User: The target is small ribosomal subunit protein eS17 from a Candidatus Bathyarchaeota archaeon: MGKIRTAMIKGLAKEFVNKYPDRFTASFEENKQLLKELGVFPSKRIRNQVAGYIVRIIKRIKKANV

The starting binder is a nanobody: EVQLVESGGGLVQAGGSLGLSCSASGLIFSIWSMGWYRQAPGKQREFVARIFPDGSAIYADTVKGRFTISRDNAKNTVYLQMNSLKPEDTAVYYCSSRRGILLEYWGQGTLVTVSS

Predicted structure:
């Protein structure tokens, strides 16, 4: 996993959370299913990596507001 | 006060069907997404299905084609129709409501037991 791919994954995850703040959760499976509906990705691997990073974003936001 | 109350749980034989419902109060139901999660003994709670205000739904891969989520905004109720039940579906099923990232409520759960 190169630095360019990692930056792409983080960037896409941030874009999806910003565009659909009411949709994503701390559930990987839920976010994966939602990304299947919302977007086209170069591969299933990249989609799943984006879903995983979205989980991190959501958990961070929830922890900061406890 | 927001309250979510699940009902419809029980014992059913493998291959059977069971309908769950969840009544919501204390929120403007039509603008909340509603979901179902489940937790088997000794396992982590897992996503089952979610229905959004616009009526669209998503499902976990393990339940696609067998389970259907629906909502009735006039009755403030979300439903989970479970068909072709398997012993692996045995769990406590929890209703959830969500709006935005931070607003989330849970019911107390209803037990579904699927016997072989």
């Amino acid at each position: 996993m190169g630095k360019i791919r990692t930056a792409m994954i983080k960037g896409l995850a941030k874009e999806f959370v910003n565009k659909y703040p009411d949709r994503f959760t701390a559930s990987f499976e839920e976010n994966k299913q939602l990304l299947k509906e919302l977007g086209v990705f170069p591969s299933k691997r990249i989609r799943n990596q984006v879903a995983g990073y979205i989980v991190r974003i959501i958990k961070r936001i929830k922890k900061a507001n406890v | 006060e927001v309250q979510l109350v699940e009902s419809g749980g029980g014992l059913v034989q493998a291959g059977g069907s069971l309908g769950l419902s969840c009544s919501a109060s204390g929120l403007i139901f039509s603008i909340w997404s509603m979901g179902w999660y489940r937790q088997a003994p000794g396992k982590q709670r897992e996503f089952v299905a979610r229905i959004f205000p616009d009526g669209s739904a998503i499902y976990a891969d393990t339940v696609k084609g067998r389970f259907t989520i629906s909502r009735d905004n006039a009755k403030n109720t979300v439903y989970l129709q479970m068909n072709s039940l398997k012993p692996e579906d045995t769990a406590v099923y929890y209703c959830s409501s969500r709006r935005g990232i931070l607003l989330e409520y849970w019911g107390q759960g209803t037990l579904v037991t699927v016997s072989s």

Where do they meet?

Advisor: The site spans a target loop around D22 and R23, a helical stretch from E29 to E37, and another from I58 to N65. The binder's CDR2 and framework mainly face R23 and the first stretch, while CDR3 reaches the loop and the second. Numbering is sequential along each chain, not by an antibody scheme.

All structures and outcomes here are a model's predictions, plausible but never measured. Each design mutates the template, meaning the best binder so far.

User: Is the binder worse after R98K in CDR3?

Advisor: No, predicted binding is about the same, so the template stays. Lysine keeps arginine's contact with target T25, but loses the hydrogen bond to the target's F24 backbone and sits near the like-charged target K62. Neither change seems to matter much.

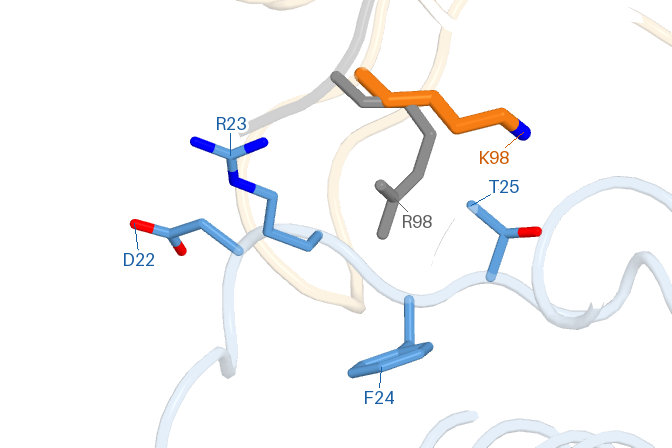
R98K beside target D22, R23, F24 and T25, with the old side chain gray, the new one orange and the target blue. The close-ups each come from a single predicted structure, whose polar contacts are dashed; some don't hold up in repeat predictions, and the text doesn't count them.

User: Would ordering R50N, F52R, Y59N and R98T together give me a better binder?

Advisor: No, a far worse one is predicted, with no reliable placement on the target. In CDR2, binder R50 pairs with target E30, and binder F52 rests on target R23 and L34. Losing that salt bridge while putting a positive charge beside R23 could explain it, though no mutation is isolated.

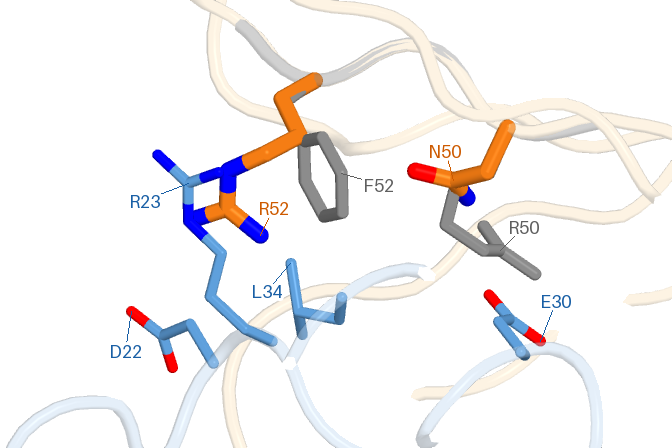
F52R and R50N overlaid on the template's pose, near target R23, E30 and L34.

User: What is the net effect of D54K, S56G, I58R and G100F?

Advisor: A large predicted loss, and the model cannot settle on a complex. D54K turns a salt bridge with target R23 into likely repulsion. I58R puts a charge against target L34, and G100F adds bulk where the binder's backbone bonds to target D22. Any could contribute.

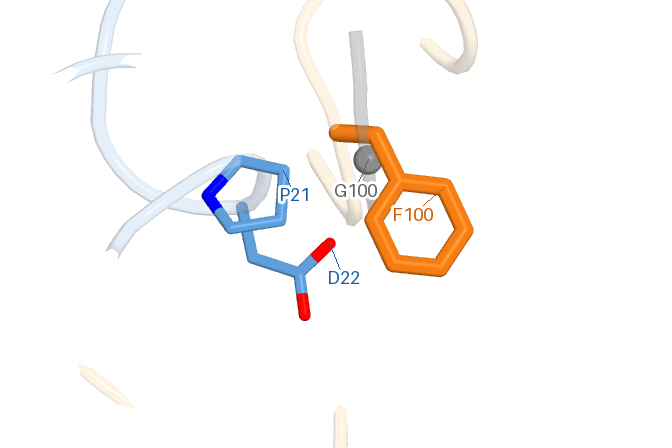
G100F overlaid on the template's pose, near target P21 and D22.

User: Is S56D with G100L, I101S and L102Y an improvement or a regression?

Advisor: A large predicted regression, leaving the binding mode uncertain. Binder I101 covers target I58 and I61, while binder L102 touches target I61, K62 and N65. A small, polar serine probably suits that greasy patch poorly, but the other mutations may share the blame.

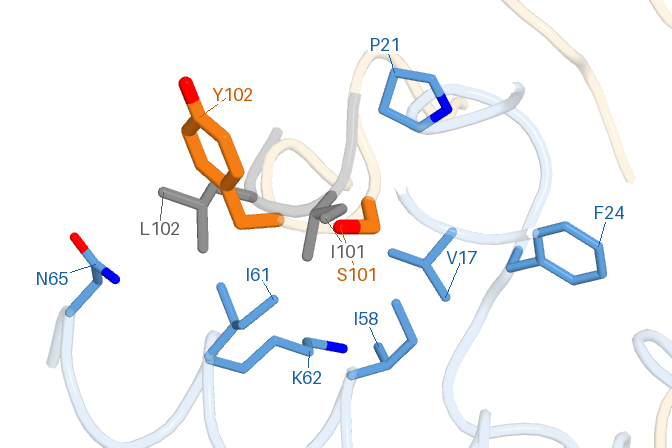
I101S and L102Y overlaid on the template's pose, near target I58, I61, K62 and N65.

User: Can F52Q, Y59H, G100F and I101L be regarded as beneficial?

Advisor: No, they are predicted to be highly detrimental and yield no dependable complex. Glutamine removes the ring lying on target R23 and L34. This is also another loss involving binder G100, which may need glycine's small size or flexibility.

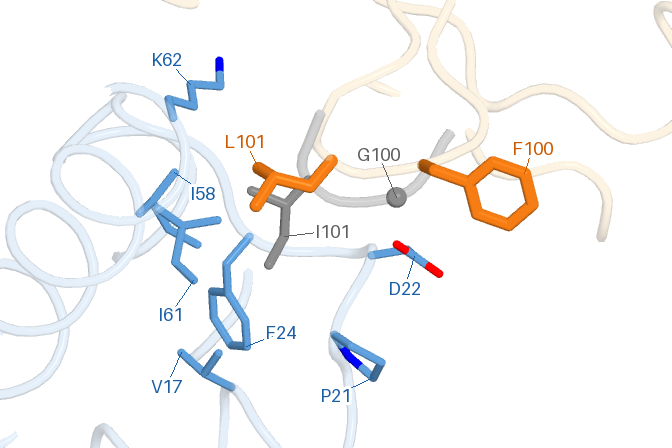
I101L and G100F near target P21, D22, I58 and I61.

User: Rate I101L with L102V: helps, hurts or neutral?

Advisor: It hurts predicted binding, so the starting sequence remains the template. Binder L101 keeps target I61 but trades target I58 for P21. The shorter V102 touches only target N65, giving up I61 and K62. Thinner coverage of this helix may be the cost.

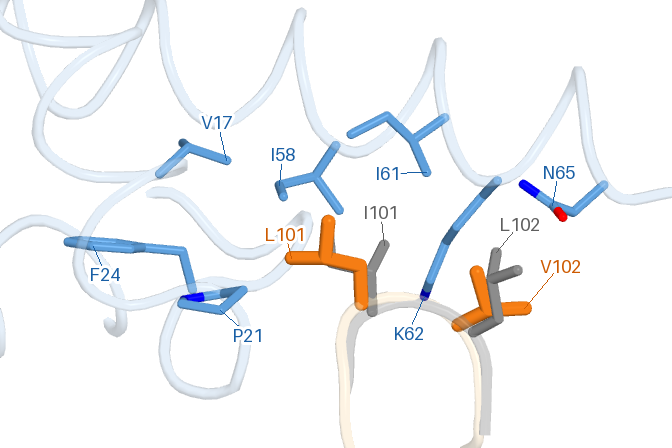
I101L and L102V near target P21, I58, I61, K62 and N65.

User: Is the binder worse after F52Y and Y59F?

Advisor: No, it is predicted to bind better and becomes the template. Binder Y52 keeps a ring against target R23 and L34, and F59, like the tyrosine before it, only grazes target Q33. These unchanged contacts explain neither the gain nor which mutation supplies it.

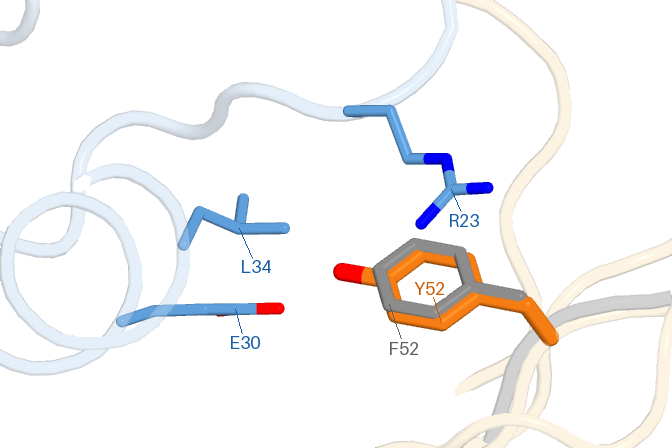
F52Y near target R23, E30 and L34.

User: Would ordering Y52T, D54E, I58F and L102Y give me a better binder?

Advisor: No, the prediction is far worse, without a trustworthy docked structure. Threonine removes the ring beside target R23, and glutamate lengthens that arginine's salt-bridge partner. The new aromatics may crowd target Q33 and L34 on one side and I61 on the other.

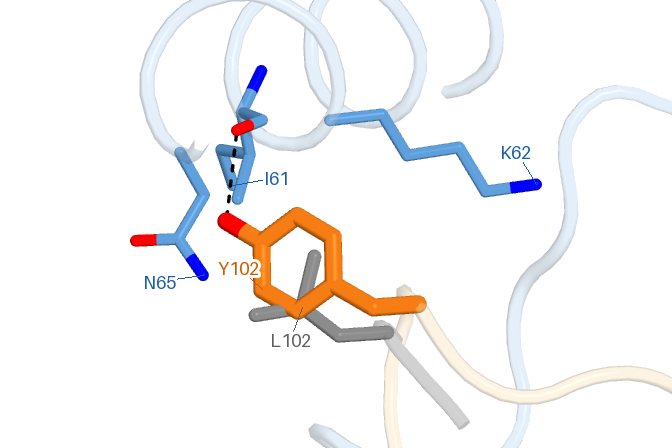
L102Y near target I61, K62 and N65.

User: What is the net effect of R50S with L102I?

Advisor: Essentially none is predicted, so the template stays. Binder I102 preserves leucine's contacts with target I61, K62 and N65. Binder S50 offers target E30 a hydrogen bond in place of a salt bridge. Binder Y52 and R98 also gain a hydrogen bond and a salt bridge to E30, respectively, which may compensate.

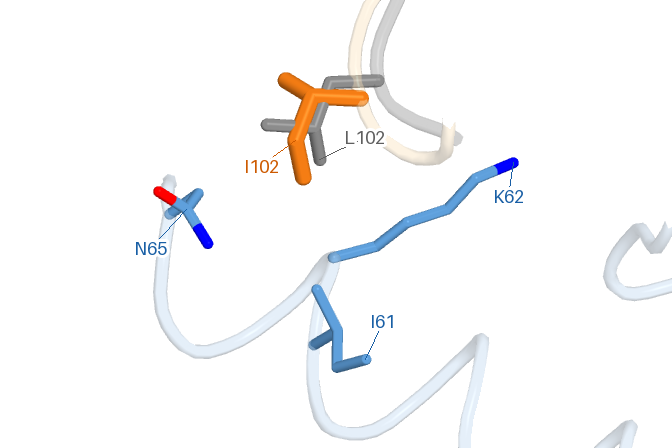
L102I near target I61, K62 and N65.

User: Is Y52L with D54R, I58Y and L102V an improvement or a regression?

Advisor: A steep predicted regression, with no clear way of docking. Target R23 loses both its aromatic neighbor and its acidic partner, and would face another arginine. That is a plausible cause, although the other mutations cloud it.

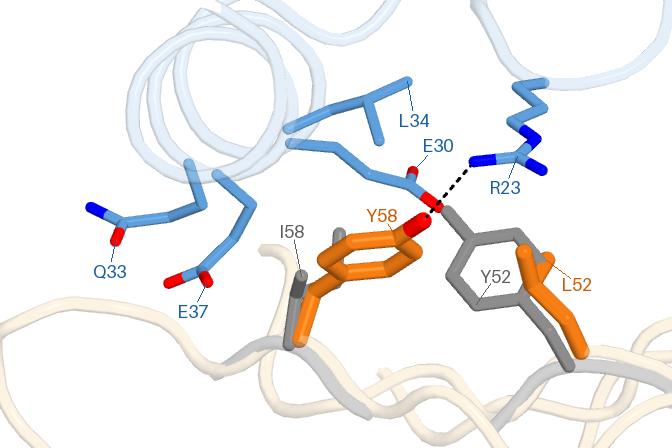
I58Y and Y52L near target R23, Q33, L34 and E37.

User: Can Y52K with I101T be regarded as beneficial?

Advisor: No, it is predicted to be strongly detrimental, and the complex becomes uncertain. Lysine replaces a ring with a positive charge beside target R23. Threonine offers target I58 and I61 less nonpolar surface than isoleucine does. Either could be enough.

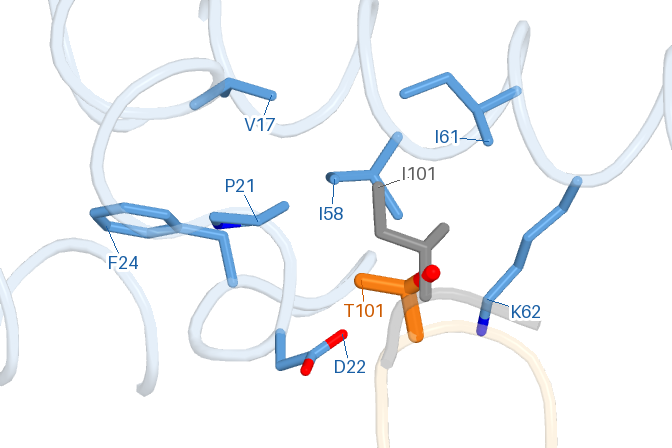
I101T near target P21, I58 and I61.

User: Rate R98N: helps, hurts or neutral?

Advisor: It helps predicted binding and joins the template. Binder R98 touches target T25 but lies near the positive target K62. N98 makes no lasting target contact, while binder Y37 gains one with target S27. Relief of repulsion may explain it, which fits the lack of gain from lysine.

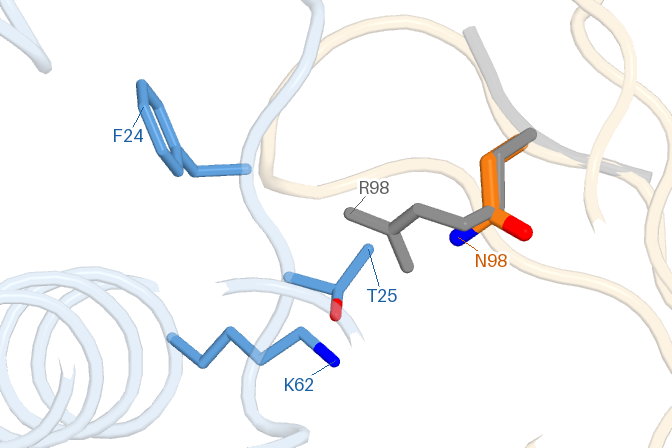
R98N near target F24, T25 and K62.

User: Is the binder worse after I58E?

Advisor: Yes, it is predicted to bind far worse, with no convincing fit to the target. Binder I58 lies against target Q33 and L34. Glutamate probably fails by bringing a charge to that packing spot, with the acidic target E30 and E37 nearby.

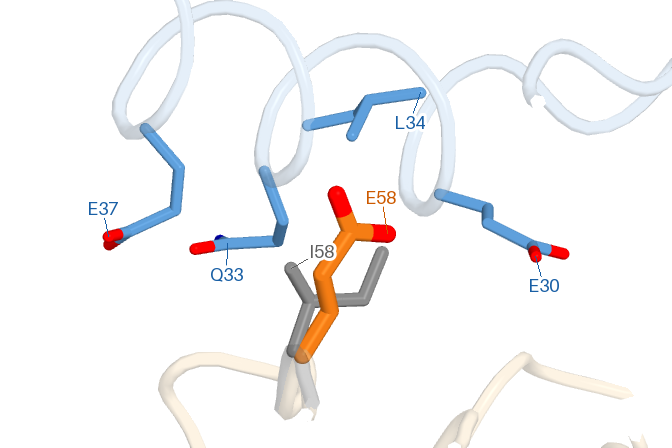
I58E overlaid on the template's pose, near target E30, Q33, L34 and E37.

User: Would ordering R50H with S56R give me a better binder?

Advisor: No, a much worse one is expected, and its placement is unresolved. Mostly neutral histidine would give up the salt bridge to target E30, although the serine design tolerates that loss. Binder S56 only brushes target R23, so an arginine there may add repulsion.

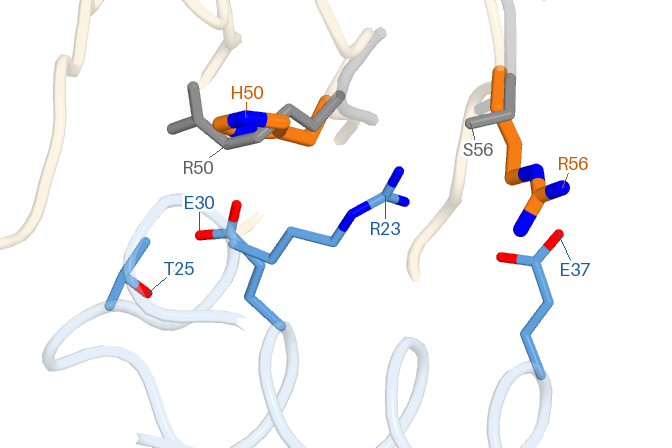
R50H and S56R near target R23, T25, E30 and E37.

User: What is the net effect of I28T, I31D, I58L and L102V?

Advisor: A predicted gain, and all four enter the template. Binder L58 keeps target Q33 and L34 and also reaches E37. Binder V102 retains only target N65, and binder K64 loses its hydrogen bond to target Q33. Positions 28 and 31, in the binder's CDR1, make no persistent contact before or after. Leucine's wider reach may help, but no design separates it from the rest.

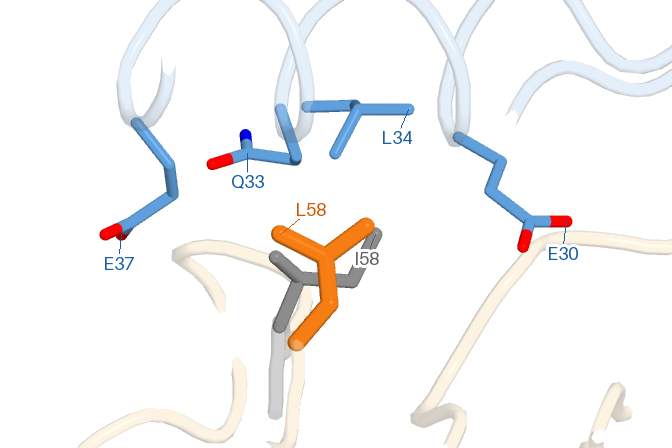
I58L near target E30, Q33, L34 and E37.

User: Is I101L alone an improvement or a regression?

Advisor: Neither; it is predicted to perform on par, so the template keeps isoleucine. Leucine holds target I58 and swaps I61 for V17 and P21, while binder Y37 gains a hydrogen bond to target S27. One set of nonpolar contacts seems to replace another.

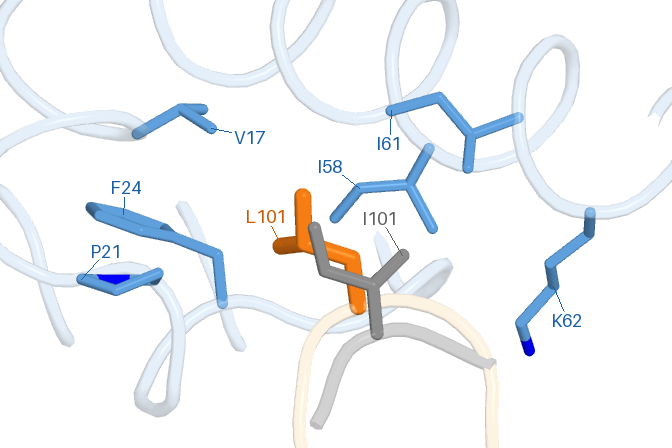
I101L near target V17, P21, I58 and I61.

User: Which design is best overall?

Advisor: The one carrying I28T, I31D, F52Y, I58L, Y59F, R98N and L102V: EVQLVESGGGLVQAGGSLGLSCSASGLTFSDWSMGWYRQAPGKQREFVARIYPDGSALFADTVKGRFTISRDNAKNTVYLQMNSLKPEDTAVYYCSSNRGIVLEYWGQGTLVTVSS

It is predicted to bind far better than the start, with moderate confidence in the modelled interface.

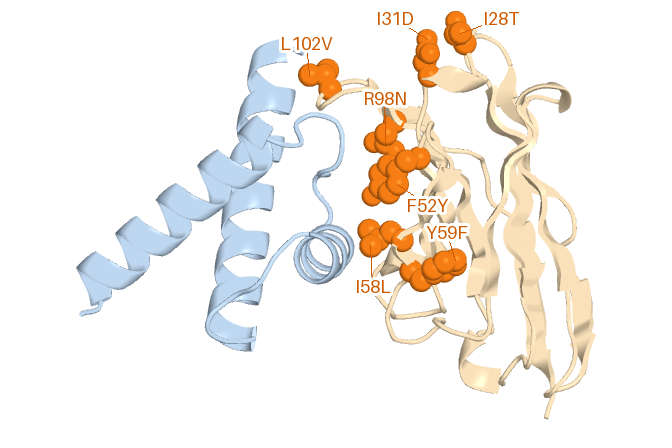
The final complex, with the target pale blue, the binder pale orange and side chains that differ from the start as orange spheres.

User: What does this target want from a binder?

Advisor: The predictions favor an aromatic at binder position 52 and aspartate at 54, both facing target R23. They favor leucine or isoleucine at binder 58 against target Q33 and L34, and at binder 101 against the nonpolar patch around target I58. Binder 102 accepts leucine, isoleucine or, in some settings, valine. At binder 98, neutral asparagine is preferred to a positive residue.

Target E30 takes polar partners, binder Y37 and R50 in the final model. Binder D61, K64 and E104 form salt bridges with target K36, E37 and K62, respectively, though no design mutates them.

The clearest thing to avoid is glutamate at binder 58. The predictions also disfavor positive charges near target R23, bulk at binder 100, aromatics at binder 58 or 102, and small polar residues at binder 101, but that evidence comes only from combined mutations.